Student: A loop glutamate stands out in this largely nonpolar site on the target, a CMP/dCMP-type deaminase domain-containing protein from Hyphomicrobiales.

The target's sequence is: MTDMLLALDVAGQSPNKVRQVGACLRLSDGTVITACNTFPAGVQDLPERHEGDGRFVWMEHAERHAIFAAARQGHATAGARLATTFFPCIDCARAIVDAGITCVETPAPAFEDPVWGHSFLRSSVILAEGGVEVRQVSLPES

The starting binder is a nanobody: EVQLVESGGGVVQPGGSLRLSCVASRISSNIHLFAWYRQTPGNQRDWLATIILGTITFYADSVKGRFTVSRDNAKNTVYLQMNSLRPEDTALYYCRDVFSDYWGQGTLVTVSS

Structure prediction before any mutation:
Amino acid sequence: MTDMLLALDVAGQSPNKVRQVGACLRLSDGTVITACNTFPAGVQDLPERHEGDGRFVWMEHAERHAIFAAARQGHATAGARLATTFFPCIDCARAIVDAGITCVETPAPAFEDPVWGHSFLRSSVILAEGGVEVRQVSLPES
Amino acid sequence: EVQLVESGGGVVQPGGSLRLSCVASRISSNIHLFAWYRQTPGNQRDWLATIILGTITFYADSVKGRFTVSRDNAKNTVYLQMNSLRPEDTALYYCRDVFSDYWGQGTLVTVSS
Repeated sequence: MTDMLLALDVAGQSPNKVRQVGACLRLSDGTVITACNTFPAGVQDLPERHEGDGRFVWMEHAERHAIFAAARQGHATAGARLATTFFPCIDCARAIVDAGITCVETPAPAFEDPVWGHSFLRSSVILAEGGVEVRQVSLPES
Repeated sequence: EVQLVESGGGVVQPGGSLRLSCVASRISSNIHLFAWYRQTPGNQRDWLATIILGTITFYADSVKGRFTVSRDNAKNTVYLQMNSLRPEDTALYYCRDVFSDYWGQGTLVTVSS
């Protein structure tokens, strides 16, 4: 099973009603960590937290969940590879660079997206300047 | 402000190749993202390819494997190498500085037998 398929599988566990995102972080020692966009442990999944901008306030992104899971487990992330089912936002792009991740596999961003397009533009610059290899991977057809 | 000029369009037979150029002028030294689009009459512009800092590239599924975007940073020029051209590739081709949202005037590509 490819890292993208692992990321797609874990995305199905996301409680986010708008966009279910999965990530597969493969560490240089061969350890694999998967995560989806969800509430941090102990942060309650309440109905009102899905309304308005609540999903941006209360939920963490799949990419950062995976990176922080590695940190909590005592794993080094330098040299790691990350597959993600949705192009990283600005905050996740910075985290990817700072974690020492060297390669990101992801679908092409929708640069024309009226909500996310500006984020994708800036994320692309952060990843490029950070020396991160970005590989375009198509999602499986449904 | 930024000025983008496309060139290299023309008439080519199916299976042929063309290389488009987009020259950027009146820029600061750091245009980060260039993209190519195309438009057929009566339709919206379709995204084709993006290049970030000359290193990261993305392609629409319809052109992946046939088109290659590249950049010469010293000349502030972005290229679109188009191979294995098909009649459905006939369109007006635009380059765009995506970050500043400036567009070129377009260059026409006609693929016909």

How do they meet?

Tutor: That glutamate, Glu112, forms a salt bridge with the binder's Arg96 and a hydrogen bond with its Tyr37. Elsewhere, the binder's CDR loops lie against a target helix and neighbouring loops and strands. Numbering is sequential along each chain, with no antibody scheme. Every structure and binding effect here is computed, not measured.

Student: What does changing the binder's isoleucine 56 to valine do?

Tutor: It is predicted to diminish binding. Ile56, in CDR2, rests against the target's Leu127, Ala128 and Val134, where helix meets strand. The mutant has no reliable pose, so I can only infer that valine, a carbon shorter, fills this nonpolar patch less well. The starting design remains the incumbent, the best so far, on which each new edit is made.

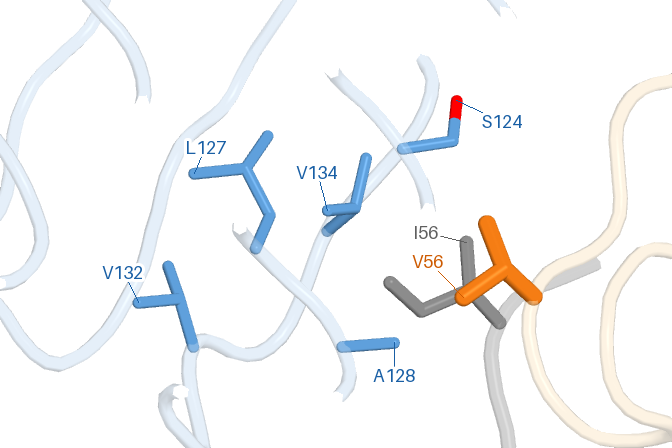
Isoleucine 56 to valine, with the old side chain in gray, the new in orange, and target residues including Leu127, Ala128 and Val134 in blue. These views use one predicted model apiece and draw its polar contacts as dashes; the discussion ignores those that don't recur across predictions.

Student: And phenylalanine 58 to tyrosine?

Tutor: Predicted affinity falls. Phe58, also in CDR2, nestles among the target's Phe87, Ala108, Pro109, Phe111, Val134 and Gln136. Where tyrosine would sit is uncertain, but burying its hydroxyl in a mostly hydrophobic pocket may be costly.

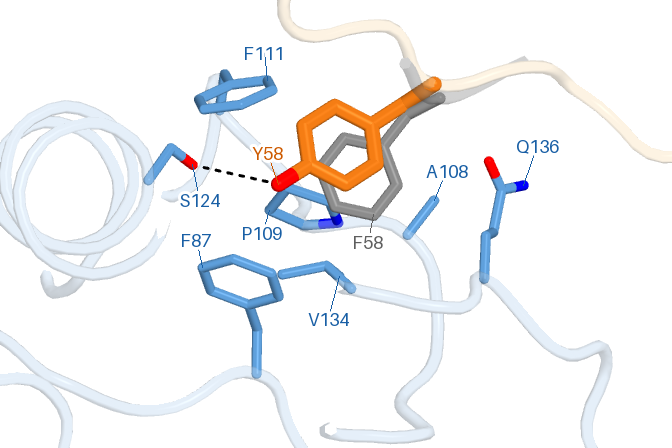
Phenylalanine 58 to tyrosine, with the target's Phe87, Pro109, Phe111 and Val134.

Student: What about threonine 50 to isoleucine?

Tutor: Predicted affinity holds about level, so the incumbent stays. Either side chain at this CDR2 position touches the target's Phe111, which suggests that threonine's hydroxyl is not essential.

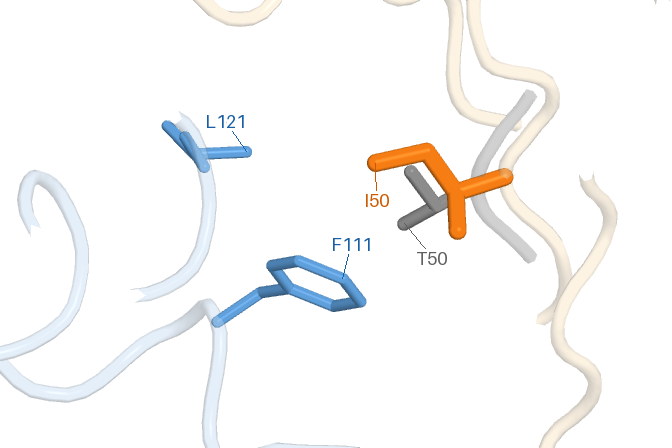
Threonine 50 to isoleucine, beside the target's Phe111 and Leu121.

Student: And threonine 50 to methionine?

Tutor: This mutant is predicted to bind about as well as the incumbent. Methionine keeps the contact with the target's Phe111 and also reaches its Leu121. The cost of ordering a flexible chain may offset that gain, and threonine stays.

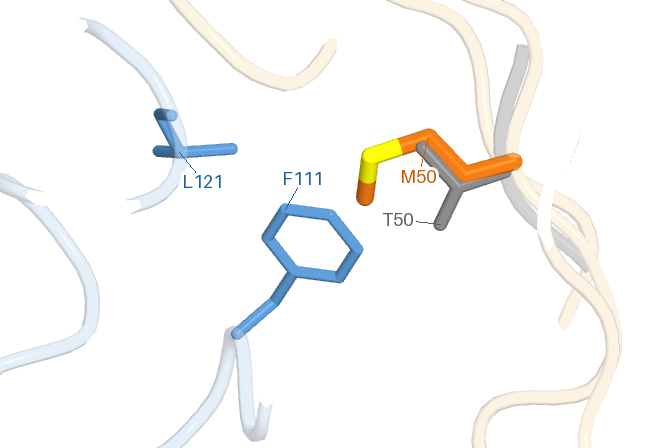
Threonine 50 to methionine, near the target's Phe111 and Leu121.

Student: How does phenylalanine 99 to lysine fare?

Tutor: It is expected to reduce affinity. Phe99, in CDR3, lies against Leu121 and Arg122 on the target helix. The mutant cannot be placed with confidence, but replacing a flat ring with a positive charge beside an arginine is plausibly unfavorable.

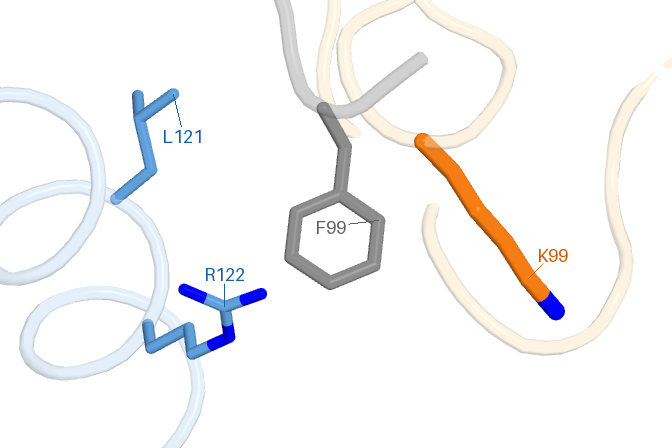
Phenylalanine 99 to lysine, with the target's Leu121 and Arg122.

Student: What happens with isoleucine 52 to tyrosine?

Tutor: Predicted affinity falls sharply. Ile52, in CDR2, meets Ser124 on the target helix. No dependable pose emerges for the mutant, though a likely explanation is that a bulky ring has too little room so close to the helix.

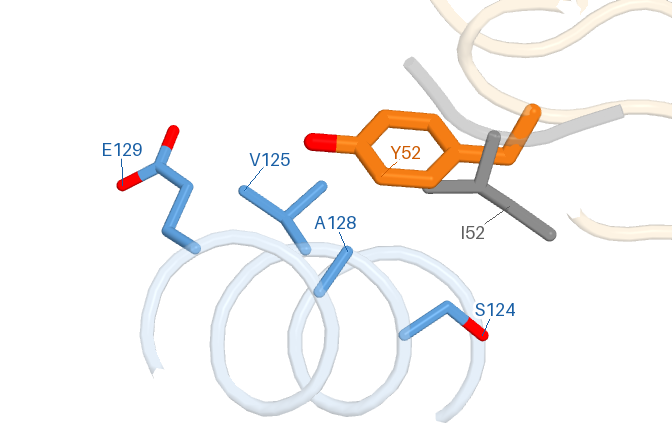
Isoleucine 52 to tyrosine, by the target's Ser124, Val125, Ala128 and Glu129.

Student: And phenylalanine 99 to leucine?

Tutor: That mutant is predicted to bind worse. Its placement is unresolved, so the fate of the contacts with the target's Leu121 and Arg122 is unknown. Since uncharged leucine loses ground as lysine does, the broad aromatic face of phenylalanine may be what matters.

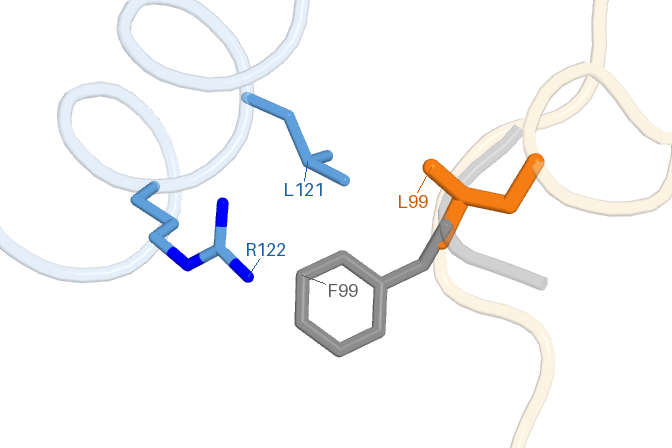
Phenylalanine 99 to leucine, next to the target's Leu121 and Arg122.

Student: What does phenylalanine 58 to valine do?

Tutor: It is predicted to diminish binding greatly. There is no trustworthy pose to inspect, but valine is much smaller than phenylalanine and would probably leave the pocket around the target's Phe87, Pro109 and Val134 largely empty.

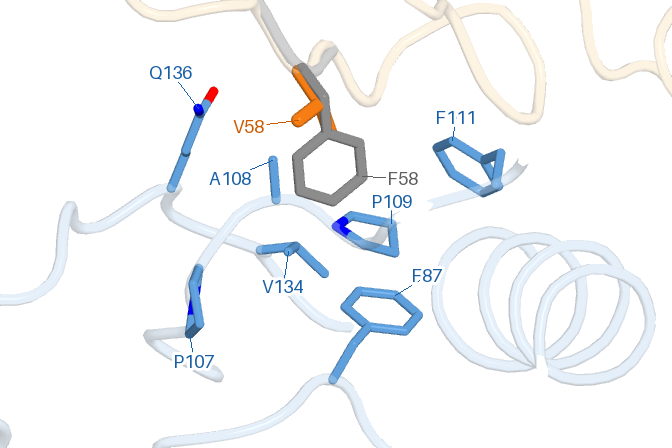
Phenylalanine 58 to valine, laid onto the earlier design's pose, with the target's Phe87, Pro109, Phe111 and Val134.

Student: And phenylalanine 58 to leucine?

Tutor: Predicted affinity falls, though less steeply than with valine. The mutant's contacts are again uncertain. Leucine offers more nonpolar bulk than valine, but presumably cannot match a flat ring against the target's Phe87, Pro109 and Phe111.

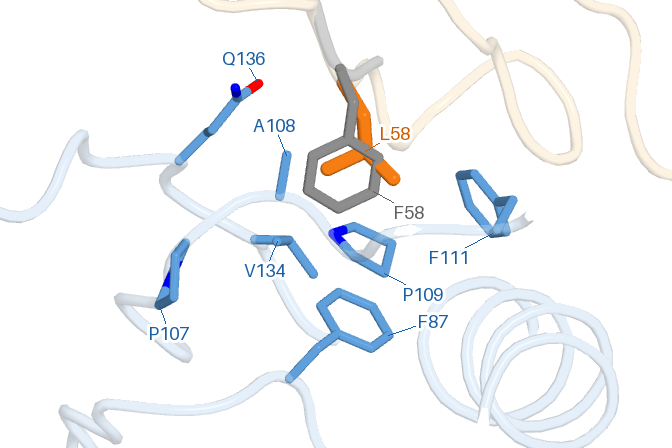
Phenylalanine 58 to leucine, among the target's Phe87, Pro109, Phe111 and Val134.

Student: What about isoleucine 52 to valine?

Tutor: This edit is predicted to boost binding, and the mutant becomes the incumbent. Val52 keeps the contact with the target's Ser124 and adds its Val125. A smaller side chain may let CDR2 settle more snugly on the helix, which would also fit the large loss with tyrosine.

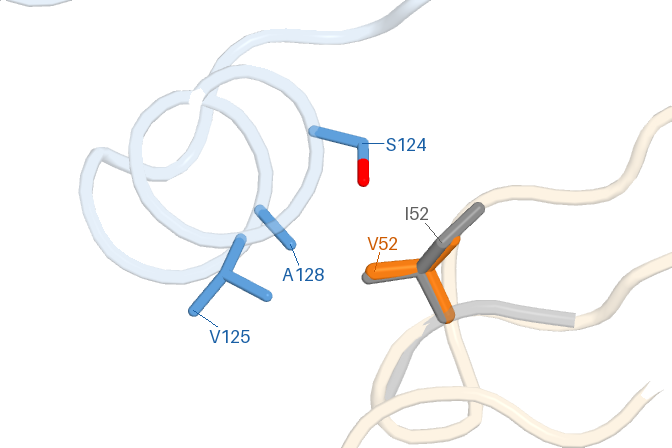
Isoleucine 52 to valine, beside the target's Ser124, Val125 and Ala128.

Student: How does arginine 96 to lysine fare?

Tutor: It is expected to reduce affinity. Arg96, in CDR3, pairs with the target's Glu112, whereas lysine finds no lasting partner despite its like charge. Arginine's longer reach and forked tip probably suit that glutamate better.

Other contacts shift too. The binder's Val98 loses the target's Leu121, and its Phe99 trades the target's Arg122 for Gly117 and His118. Its Leu53 picks up the target's Val125. Arginine stays.

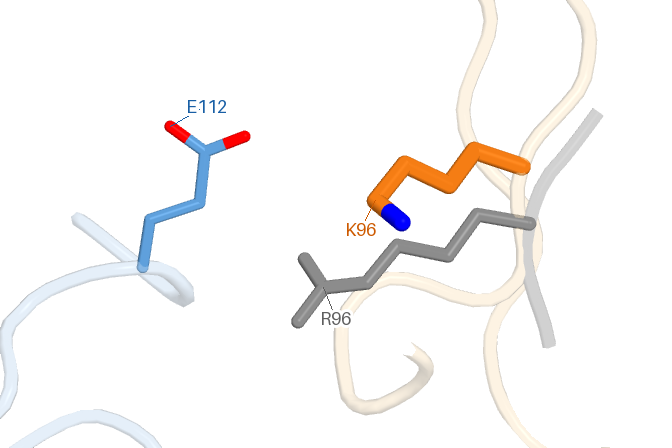
Arginine 96 to lysine, with the target's Glu112.

Student: And valine 98 to methionine?

Tutor: Predicted affinity rises, so Met98 joins Val52 in the incumbent. Valine at this CDR3 position touches only the target's Leu121, while methionine spans both Leu121 and Phe111. The longer chain seems to fill nonpolar space between the target's helix and loop. Methionine reaches the same pair from binder position 50 without benefit, so contacts alone do not settle the outcome.

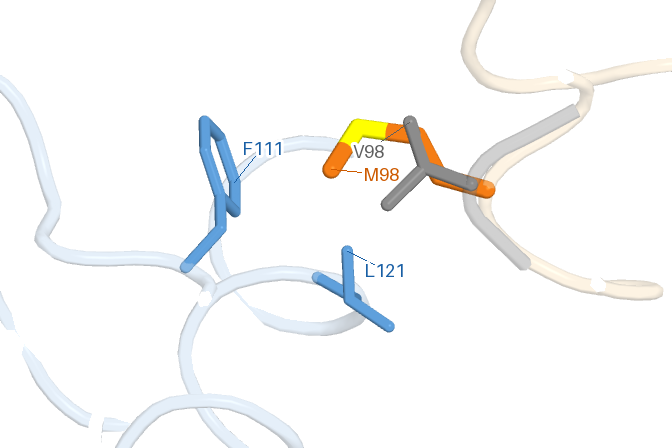
Valine 98 to methionine, near the target's Phe111 and Leu121.

Student: What happens with phenylalanine 58 to tryptophan?

Tutor: The mutant is predicted to bind far worse. Compared with Phe58 in the current incumbent, tryptophan adds the target's Thr106 and Gln136, loses its Phe111 and keeps the rest. The larger ring apparently sits differently, exchanging an aromatic neighbour for polar ones. With smaller and larger replacements all losing, the pocket looks closely matched to phenylalanine.

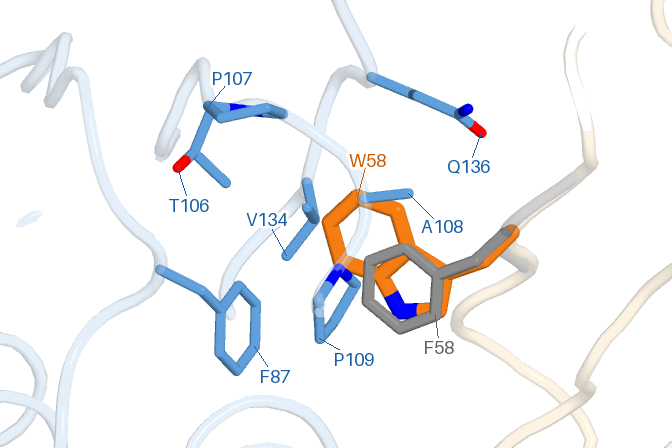
Phenylalanine 58 to tryptophan, with the target's Phe87, Thr106, Pro109 and Gln136.

Student: What about threonine 55 to leucine?

Tutor: Predicted binding is essentially unchanged. Thr55, in CDR2, only grazes the target's Ala128, and leucine makes fuller contact with it. The binder's Tyr37 also gains packing against the target's Glu112, but the binder's Leu53 loses Ala128. These shifts may cancel, and the edit is not kept.

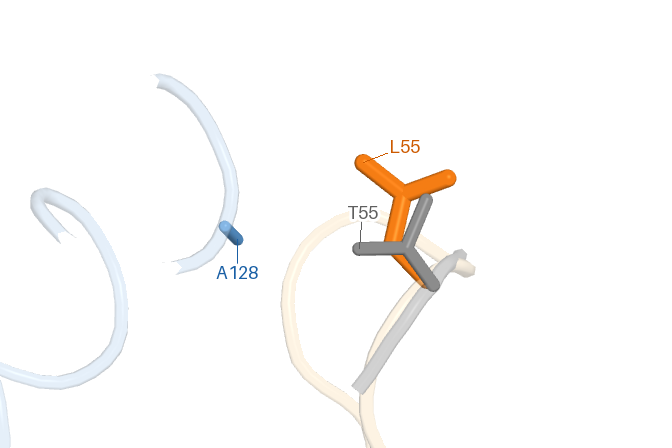
Threonine 55 to leucine, beside the target's Ala128.

Student: And leucine 53 to isoleucine?

Tutor: Expected affinity stays about the same, so leucine remains. From CDR2, Leu53 lies against the target's Ala128 and Glu129, while isoleucine keeps only Ala128. The contact with that glutamate appears to contribute little.

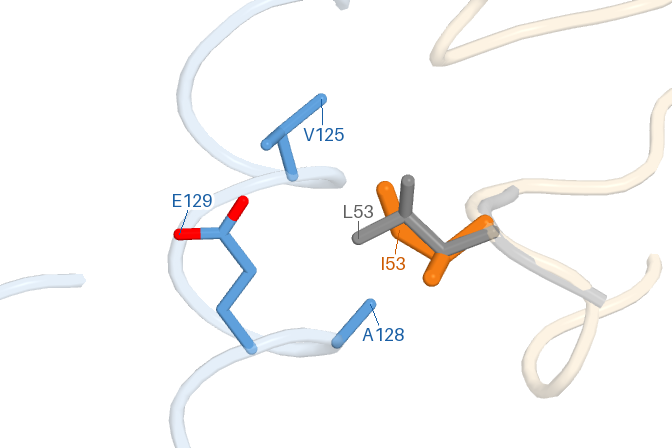
Leucine 53 to isoleucine, by the target's Val125, Ala128 and Glu129.

Student: What does histidine 32 to methionine do?

Tutor: It makes no clear difference to predicted binding. Both side chains reach from CDR1 to the target's Val125, so this contact seems to tolerate either a polar ring or a flexible nonpolar chain. The incumbent keeps histidine.

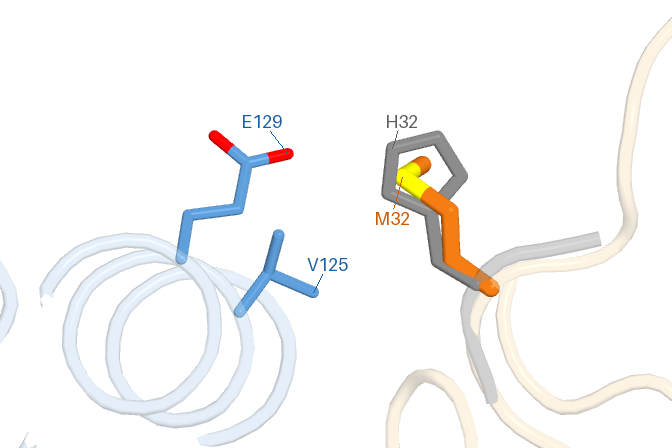
Histidine 32 to methionine, with the target's Val125 and Glu129.

Student: How about leucine 33 to valine?

Tutor: It is expected to enhance affinity, and Val33 is carried forward with Val52 and Met98. Leu33, in CDR1, touches the target's Phe111 and Leu121, whereas valine touches only Leu121. Losing a contact does not explain the gain. Perhaps the shorter side chain eases crowding, since the binder's Met98 now reaches the same target pair, but no mutant tests that.

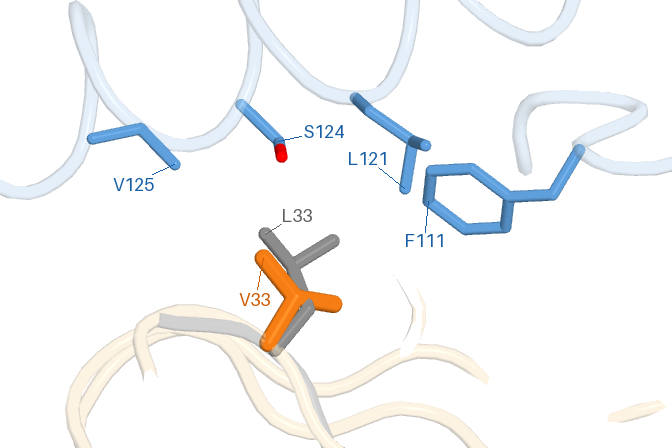
Leucine 33 to valine, near the target's Phe111, Leu121, Ser124 and Val125.

Student: And asparagine 30 to proline?

Tutor: Predicted affinity scarcely moves, and asparagine stays. Neither residue at this CDR1 position keeps up any contact with the target, and the loop appears to tolerate proline's stiffer backbone.

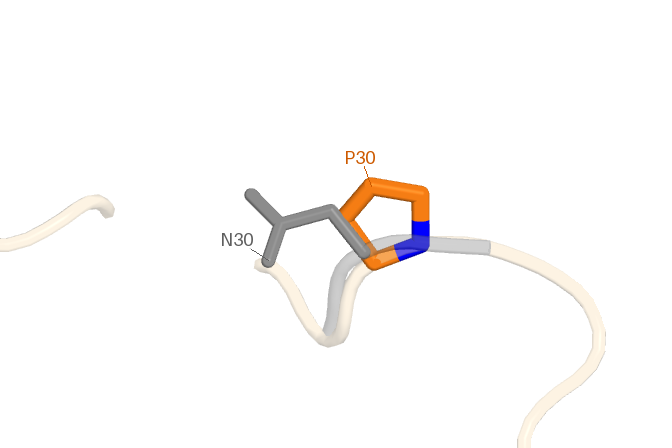
Asparagine 30 to proline, with no target residue near enough to be drawn.

Student: Which design comes out best overall?

Tutor: The one combining leucine 33 to valine, isoleucine 52 to valine and valine 98 to methionine. It is predicted to bind far better than the starting nanobody, and its interface is modelled with confidence.

Its sequence is: EVQLVESGGGVVQPGGSLRLSCVASRISSNIHVFAWYRQTPGNQRDWLATIVLGTITFYADSVKGRFTVSRDNAKNTVYLQMNSLRPEDTALYYCRDMFSDYWGQGTLVTVSS

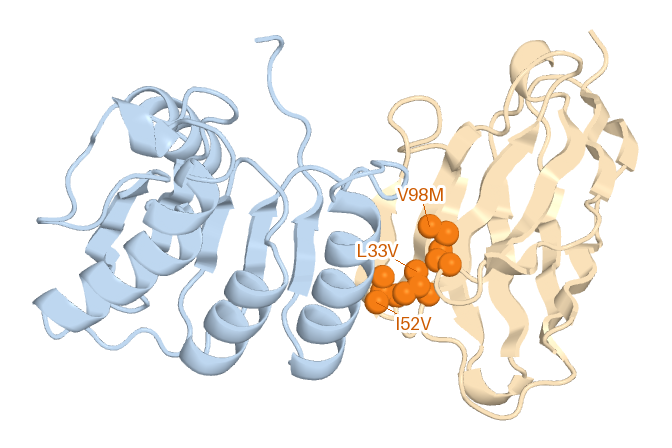
The whole final complex, with the target in pale blue, the binder in pale orange and the side chains that differ from the start as orange spheres.

Student: So what does this target want from a binder?

Tutor: The predictions favor closely fitted nonpolar side chains alongside a salt bridge. In CDR2, they favor phenylalanine at 58 for the pocket around the target's Phe87, Pro109 and Phe111, and isoleucine at 56 for the target's Leu127, Ala128 and Val134. In CDR3, they favor arginine at 96 for the target's Glu112, methionine at 98 across its Phe111 and Leu121, and phenylalanine at 99 along its helix. Compact valines suit binder positions 33 and 52.

The modelled interface also has hydrogen bonds that no edit tests. The binder's Tyr37 bonds to the target's Glu112, its Tyr59 backbone to the target's Gln136, and its Lys64 to the backbone of that same glutamine.

Binder positions 30, 32, 50, 53 and 55 accept the replacements tried, without predicted gain. The predictions argue against a bulky ring at 52, a shorter chain at 56, lysine at 96 and loss of the ring at 99. They disfavor every replacement tried for Phe58, especially one as small as valine or as large as tryptophan.